Replacements in a minibinder against Mediator subunit 31

The target is metazoan Mediator of RNA polymerase II transcription subunit 31.

Target sequence: MAAAVAMETDDAGNRLRFQLELEFVQCLANPNYLNFLAQRGYFKDKAFVNYLKYLLYWKEPEYAKYLKYPQCLHMLELLQYEHFRKELVNAQCAKFIDEQQILHWQHYSRKRVRLQQALAEQQQQNNTAGK

Starting binder: GMSAKELEGMLEIMMAALREAILLAAKQYVRENGGDSELKEKIEAGMEKISPEQLRELARKLLSGDLEGMVKEILEIYEENN

Here is the predicted structure of the unmutated complex.
């Protein structure tokens, strides 16, 4: 009988579905895409939110090994919280998430950025011209 | 947890979400690279009649950042259908 009712397709159809899910789940790593989904109302669709829960199976090692952007799993976990989904409507939240993804480096990196700016100013004062 | 019928319905919604994101990214790329409203309209028309196989390839290009290749493929789809 048909495996999974909707999945009566041949091996090519099953492979296509897997590949589309692989691409979609990885798009969730992009905070601007999350903002887009929120603004278009996708997170208000209860069935879509259930789909996001279903996609948690990508956390299993046999699926996670295919991910080029494994940070998508962290975003997927956050998407399970209604407060996170609601905050994503605000474009400032997307900018905050982008900064948060480097947050473990950010407290460090604010100091490094200021050092880099100071070094650039010193190089200008020393008349060091890069080619 | 999802029934197969629910899963298939969700796959349709997921594909629509990908199509919409690809469309917006393509229009933004065209706008940033000097394209006019005619080119924007071709992008919109090309996206109207994509197959699931075409959707997968466009999504792969979007994810990898190959926006030029993505737009070129959308325009090829437009030409094939018009």
């Amino acid at each position: 009988m048909a495996a999974a009712v909707a999945m009566e397709t041949d091996d090519a159809g099953n492979r296509l579905r897997f590949q589309l899910e692989l691409e979609f789940v990885q798009c969730l790593a992009n905070p601007n895409y999350l903002n887009f989904l929120a603004q278009r109302g996708y997170f208000k669709d209860k069935a879509f939110v259930n789909y996001l829960k279903y996609l948690l199976y990508w956390k299993e090692p046999e699926y996670a090994k295919y991910l080029k952007y494994p940070q998508c799993l962290h975003m997927l976990e956050l998407l399970q919280y209604e407060h996170f989904r609601k905050e994503l409507v605000n474009a400032q939240c997307a900018k905050f998430i982008d900064e948060q993804q480097i947050l473990h480096w950010q407290h460090y990196s604010r100091k490094r950025v200021r050092l880099q700016q100071a070094l650039a100013e010193q190089q200008q004062q020393n008349n060091t011209a890069g080619k | 947890g999802m029934s197969a019928k629910e899963l298939e319905g969700m796959l349709e919604i997921m594909m629509a979400a990908l199509r919409e994101a690809i469309l917006l990214a393509a229009k933004q790329y065209v706008r940033e690279n000097g394209g006019d409203s005619e080119l924007k309209e071709k992008i919109e028309a090309g996206m109207e009649k994509i197959s699931p196989e075409q959707l997968r390839e466009l999504a792969r290009k979007l994810l990898s950042g190959d926006l030029e290749g993505m737009v070129k493929e959308i325009l090829e789809i437009y030409e094939e259908n018009n």

All structures here are predicted, and every effect on binding is computed from them rather than measured.

1. Q: What's the likely effect of M14Y and E20V on the starting binder, the first incumbent? A: Likely a large loss in binding. In helix 1, binder M14 lies among target L20, E21, F24 and Y51, while binder E20 forms a salt bridge with target R40 and a hydrogen bond with Y42. The mutant cannot be placed reliably, perhaps because a rigid tyrosine crowds the space that flexible methionine fills.

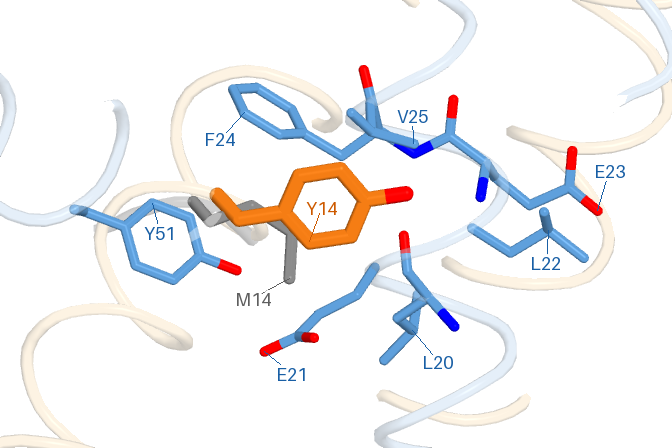
M14Y overlaid on the earlier pose near target L20, F24 and Y51, with the old side chain gray, the new one orange and target residues blue. The close-ups each come from a single predicted structure, whose polar contacts are dashed; some don't hold up in repeat predictions, and the text doesn't count them.

2. Q: Which better describes the A17W, L24F mutant: a stronger binder than the incumbent, or a weaker one? A: A weaker one, by prediction. Binder W17 reaches target F24, L37 and F48 but lacks alanine's backbone hydrogen bond to target Y33. Binder position 24 touches target F36 either way. The added bulk may disturb how helix 1 sits.

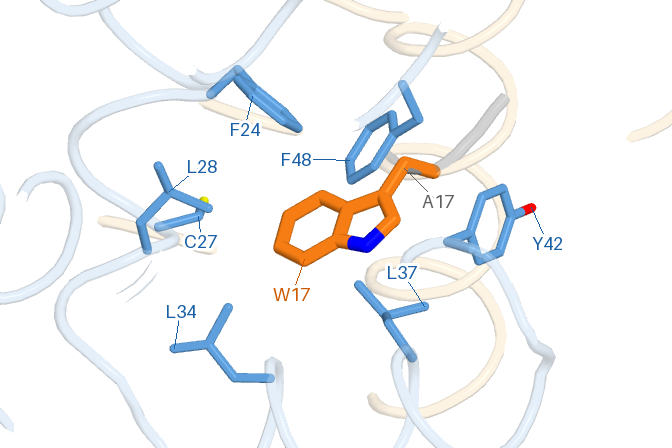
A17W in the mutant's pose, among target F24, L37, Y42 and F48.

3. Q: What would you expect A17V and P52F to do to binding, if anything? A: Probably weaken it greatly. Binder A17 sits against target Y33 and Y42, whereas binder P52, in helix 3, only grazes target L16 and L20. No dependable complex emerges. Branched valine may fit poorly, though either replacement could be responsible.

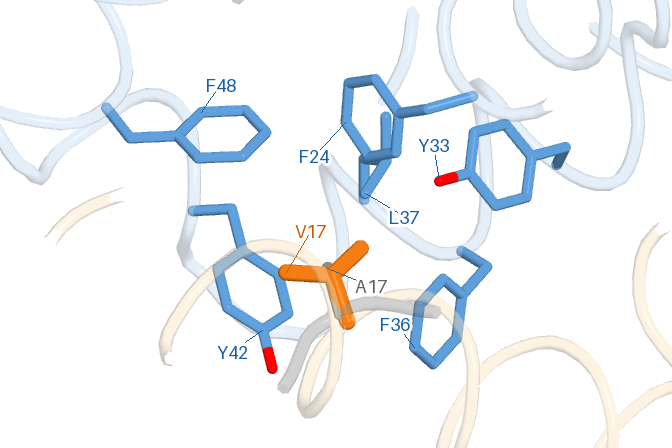
A17V beside target Y33, F36 and Y42.

4. Q: Do L24M and R56M reduce the binder's affinity for the target? A: Yes, they reduce predicted affinity. Binder M24 still meets target F36. In helix 3, binder M56 stays against target Q19 but loses arginine's hydrogen bond to it and the contact with target L16. Whether these losses cause the decline is unclear.

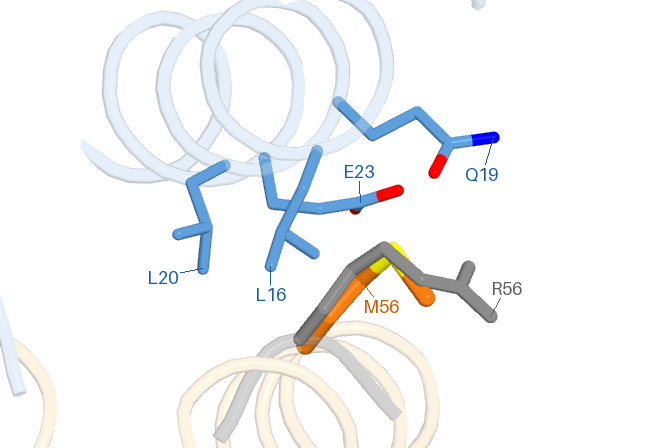
R56M near target L16 and Q19.

5. Q: Is the A4L, A17Q mutant worth pursuing for binding? A: No, it is predicted to bind far worse, with no trustworthy arrangement on the target. Binder A4 has no steady contact, so suspicion falls on Q17, a longer, polar side chain where alanine fits against target Y42.

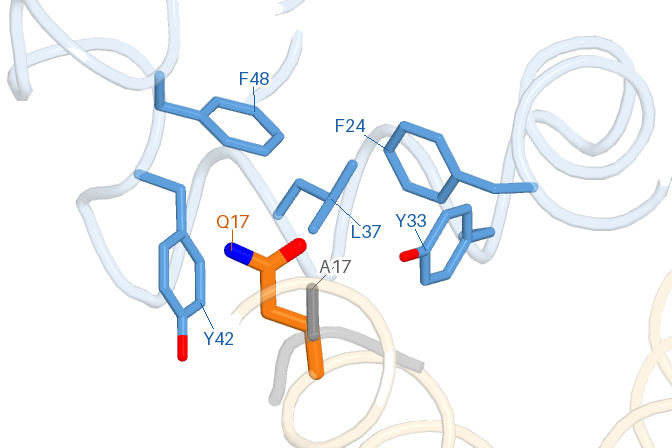
A17Q among target F24, Y33 and Y42.

6. Q: Do L7F and L18P favor binding or disfavor it? A: They strongly disfavor it in the prediction. The incumbent's L7 rests on target Y51 and Y54, and its L18 on target F24. The mutant's placement is uncertain. Proline lacks the amide hydrogen that a helix needs and plausibly distorts the middle of helix 1.

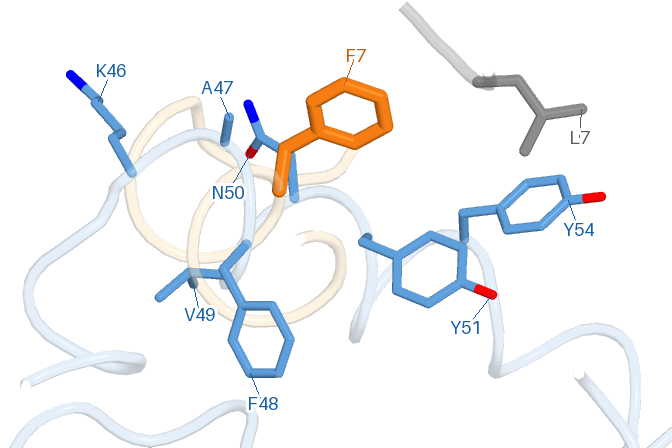
L7F overlaid on the earlier pose near target Y51 and Y54.

7. Q: What's the likely effect of L18V with R56E? A: Likely a large loss in binding. Binder V18 still touches target F24, but binder E56 gives up the hydrogen bond to target Q19 and brings a negative charge close to target E23. Repulsion is a reasonable explanation, and valine's weaker preference for helices may contribute.

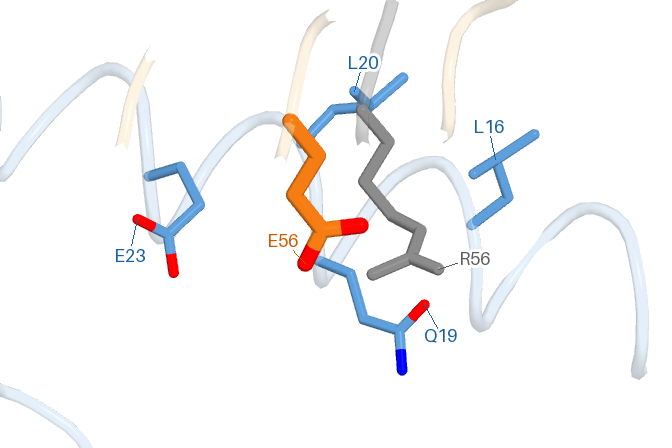
R56E near target Q19 and E23.

8. Q: Is the M2V, E20R mutant a stronger binder than the incumbent, or a weaker one? A: A much weaker one, as modelled, with no convincing bound position. Binder M2, in a loop, normally covers target N50, Y51 and Y54. Valine has less reach, and binder R20 would face target R40 with like charge. Either could hurt.

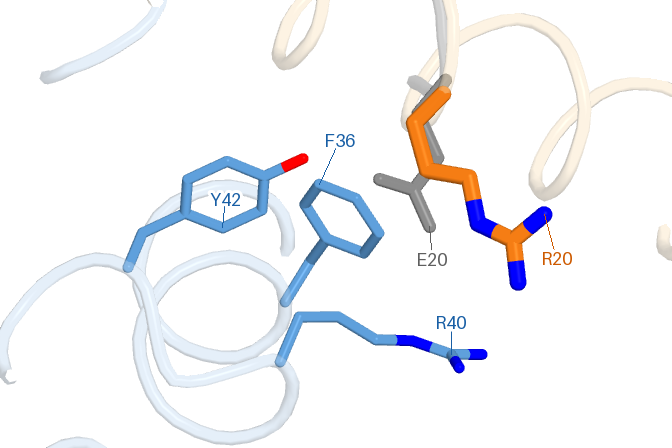
E20R beside target F36, R40 and Y42.

9. Q: What would you expect A4P and R56A to do to binding? A: Probably strengthen it, and this mutant becomes the incumbent. Binder A56 settles against target L20 in place of arginine's contacts with target L16 and Q19, so the hydrogen bond to Q19 appears dispensable. Binder P4 makes no steady contact but may suit the start of helix 1. The two contributions cannot be separated.

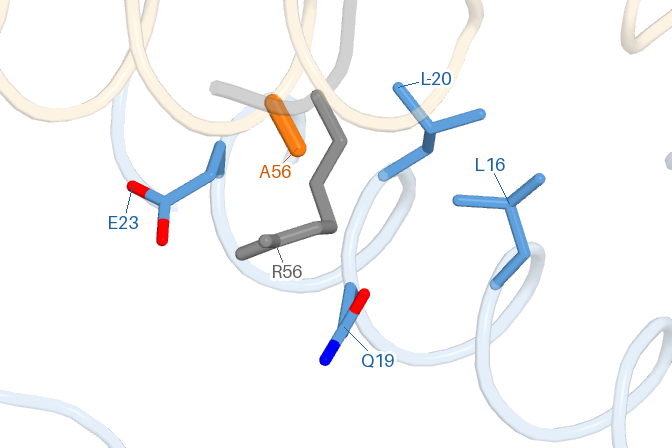
R56A near target L16, Q19 and L20.

10. Q: Do M15A and P52E reduce affinity? A: Yes, computed affinity falls sharply. Binder M15 touches target M1, A2 and L20 in the incumbent, and alanine holds none of them. Binder E52 keeps target L16 and gains L20 but loses M1 and V5. Removing nonpolar packing and putting a charge beside leucines could both be costly.

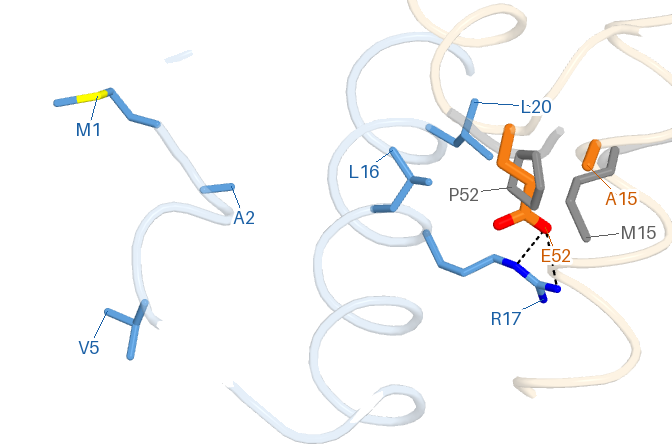
P52E and M15A with target M1, A2, V5, L16 and L20.

11. Q: Is the L7I, A21F mutant worth pursuing? A: Yes, it is predicted to bind better, and both replacements carry forward. Binder F21 spans target N32, Y33 and F36, where alanine meets only Y33. Binder I7 keeps target Y54 and loses R17. The binder also shifts, bringing its L18 against target C27 and Y33. Broader aromatic packing is a plausible, unisolated source of the gain.

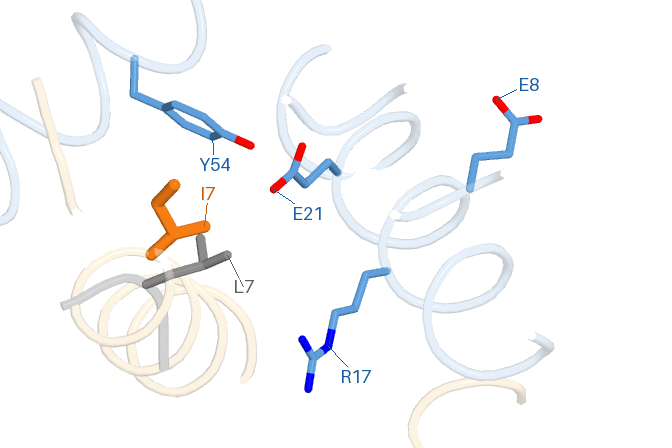
L7I near target R17 and Y54.

12. Q: Do I7K and L63V favor binding or disfavor it? A: Neither, the prediction suggests, so the incumbent stays. Binder K7 still lies on target Y54, presumably through its hydrocarbon stem. In helix 3, binder V63 trades target C27 for E23 and makes a backbone hydrogen bond to target Y69. The pose shifts, and binder E20 loses its salt bridge without evident net cost.

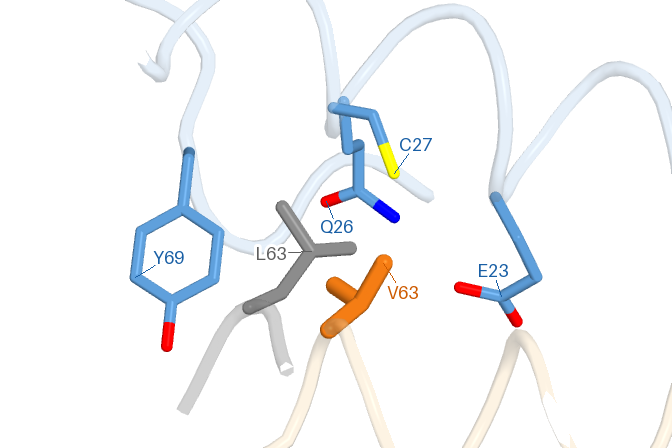
L63V among target E23, Q26, C27 and Y69.

13. Q: What's the likely effect of L18F with L63E? A: Likely a loss in binding. Binder F18 keeps leucine's partners and adds target E23. Binder E63 gains a salt bridge to target K68 but sits near target E23, which loses its own salt bridge to binder R60. Repulsion between the acids may outweigh the new pairing.

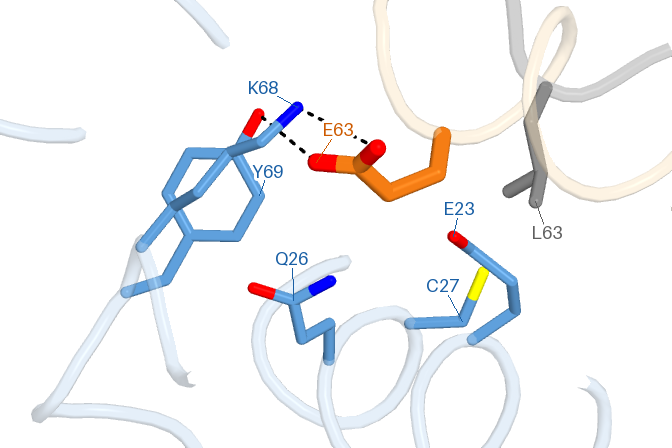
L63E near target E23, K68 and Y69.

14. Q: Which better describes the L18P, E20L mutant: stronger than the incumbent, or weaker? A: Far weaker in predicted binding, and without a reliable docking. The replacements remove the leucine lying on target F24, C27 and Y33, and the charge that pairs with target R40. As in mutant 6, a proline inside helix 1 is the likelier culprit.

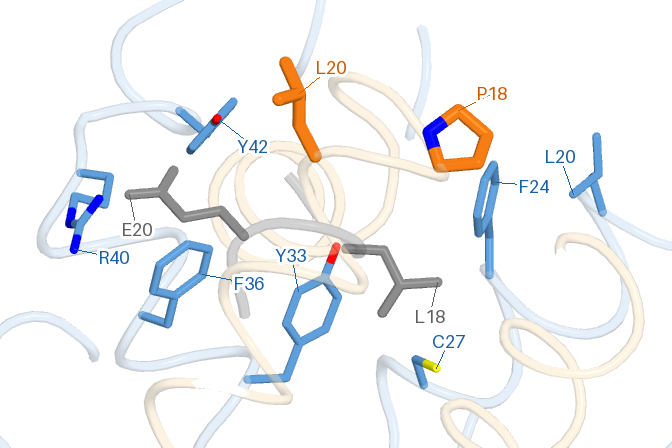
E20L and L18P overlaid on the earlier pose near target F24, F36 and R40.

15. Q: What would you expect M10G and L63N to do to binding? A: Probably strengthen it, making this the incumbent. Binder N63 hydrogen-bonds to both the side chain and backbone of target E23, stays against Q26 and C27, and adds a backbone hydrogen bond to target Y69. A neutral amide can donate to that acid, which may explain the gain. Binder G10 gives up methionine's packing on target A47, F48 and Y51, while binder I13 picks up F48. Glycine's own effect is unresolved.

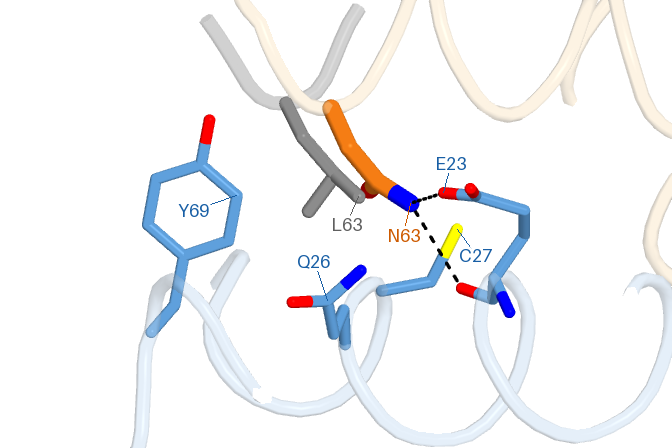
L63N among target E23, Q26, C27 and Y69.

16. Q: Do E20D and E73M reduce affinity? A: No, predicted affinity stays about the same, and the incumbent is kept. The shorter binder D20 retains target F36 and the hydrogen bond to Y42 but loses the salt bridge to R40, which therefore seems inessential. Binder position 73, in helix 4, has no steady contact either way.

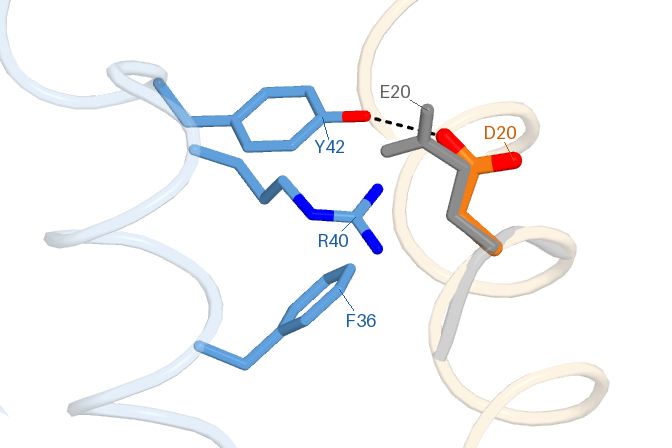
E20D beside target F36, R40 and Y42.

17. Q: Is the E12D, A17G mutant worth pursuing? A: Not for binding, which is modelled as roughly unchanged, so neither replacement is kept. Binder D12 touches target A2 as glutamate does. Binder G17 only brushes target Y33, F36 and Y42, suggesting that alanine's smallness matters more than its packing on Y42.

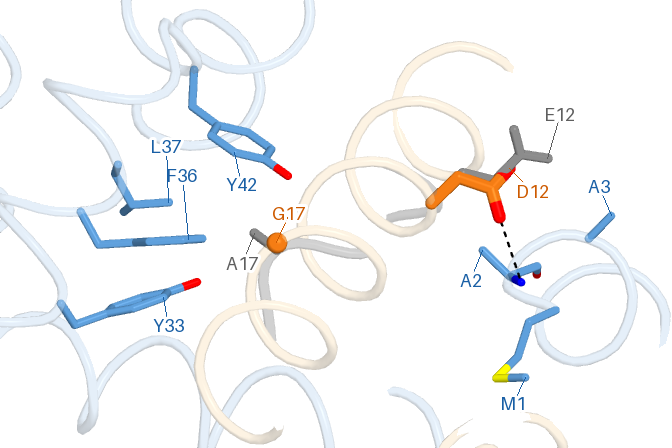
A17G and E12D with target A2, Y33, F36 and Y42.

18. Q: Do M14L and R60P favor binding or disfavor it? A: Neither, it seems from the prediction, and the incumbent stands. Binder L14 preserves methionine's contacts with target L20, E21, F24 and Y51, as a similar nonpolar side chain might. Binder P60 still meets target E23. The contacts do not explain why helix 3 tolerates this proline.

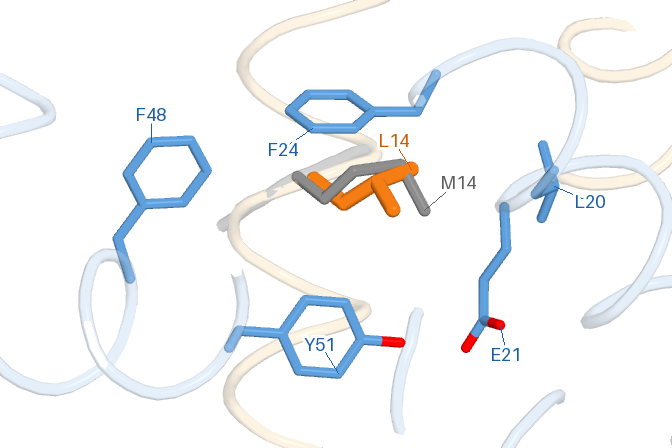
M14L among target L20, E21, F24 and Y51.

19. Q: What's the likely effect of R19Y with E20V? A: Likely no real change in binding, so the incumbent remains. Binder R19 only skims target M1, and tyrosine finds no steady partner. Binder V20 keeps target F36 but loses the polar links to R40 and Y42. This tolerance points to M14Y as the trouble in mutant 1, although the surrounding sequence differs.

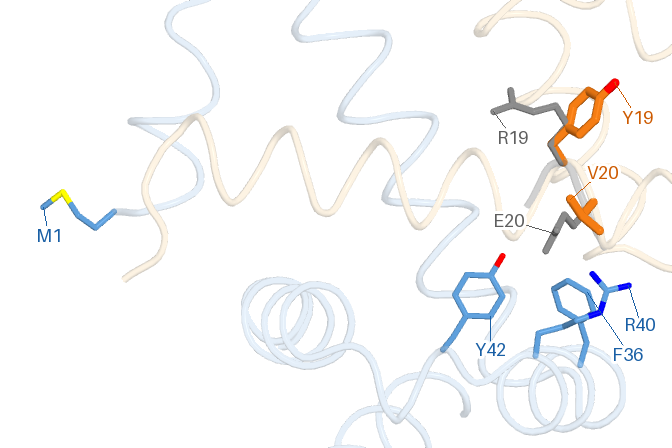
E20V and R19Y with target M1, F36, R40 and Y42.

The best design overall is mutant 15, which carries A4P, L7I, M10G, A21F, R56A and L63N and is predicted to bind far better than the starting binder.

Final sequence: GMSPKEIEGGLEIMMAALREFILLAAKQYVRENGGDSELKEKIEAGMEKISPEQLAELARKLNSGDLEGMVKEILEIYEENN

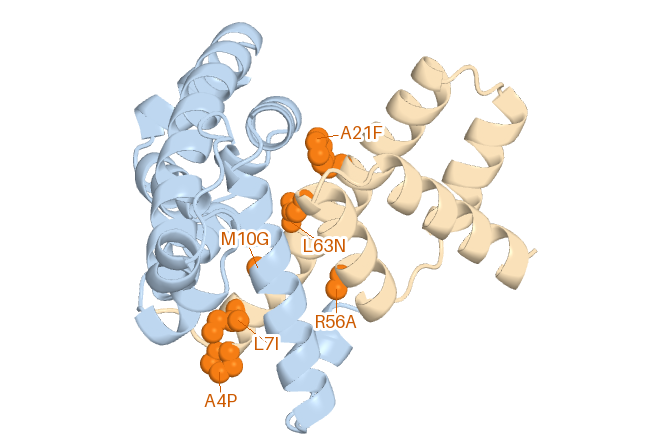
The final complex, with the target pale blue, the binder pale orange and side chains that differ from the start as orange spheres.

Because the replacements come in pairs, preferences at single positions are inferences. Along binder helix 1, the predictions favor a largely nonpolar face: methionine or leucine at 14 against target L20, F24 and Y51, methionine at 15 against target A2 and L20, leucine at 18 on target F24, and phenylalanine at 21 across target N32, Y33 and F36. Binder position 17 is best kept as small as alanine or glycine. Binder position 20 accepts glutamate, aspartate or valine, all of which touch target F36.

Along binder helix 3, the predictions favor proline at 52 by target V5 and L16, alanine at 56 against target L20, and a neutral hydrogen-bond donor, asparagine, at 63 beside target E23. They argue against acidic binder residues at 56 or 63, near that same glutamate. Elsewhere in the binder, the changes to avoid appear to be proline at 18, anything larger than alanine at 17 and tyrosine at 14, and, less certainly, arginine at 20, alanine at 15 and glutamate at 52.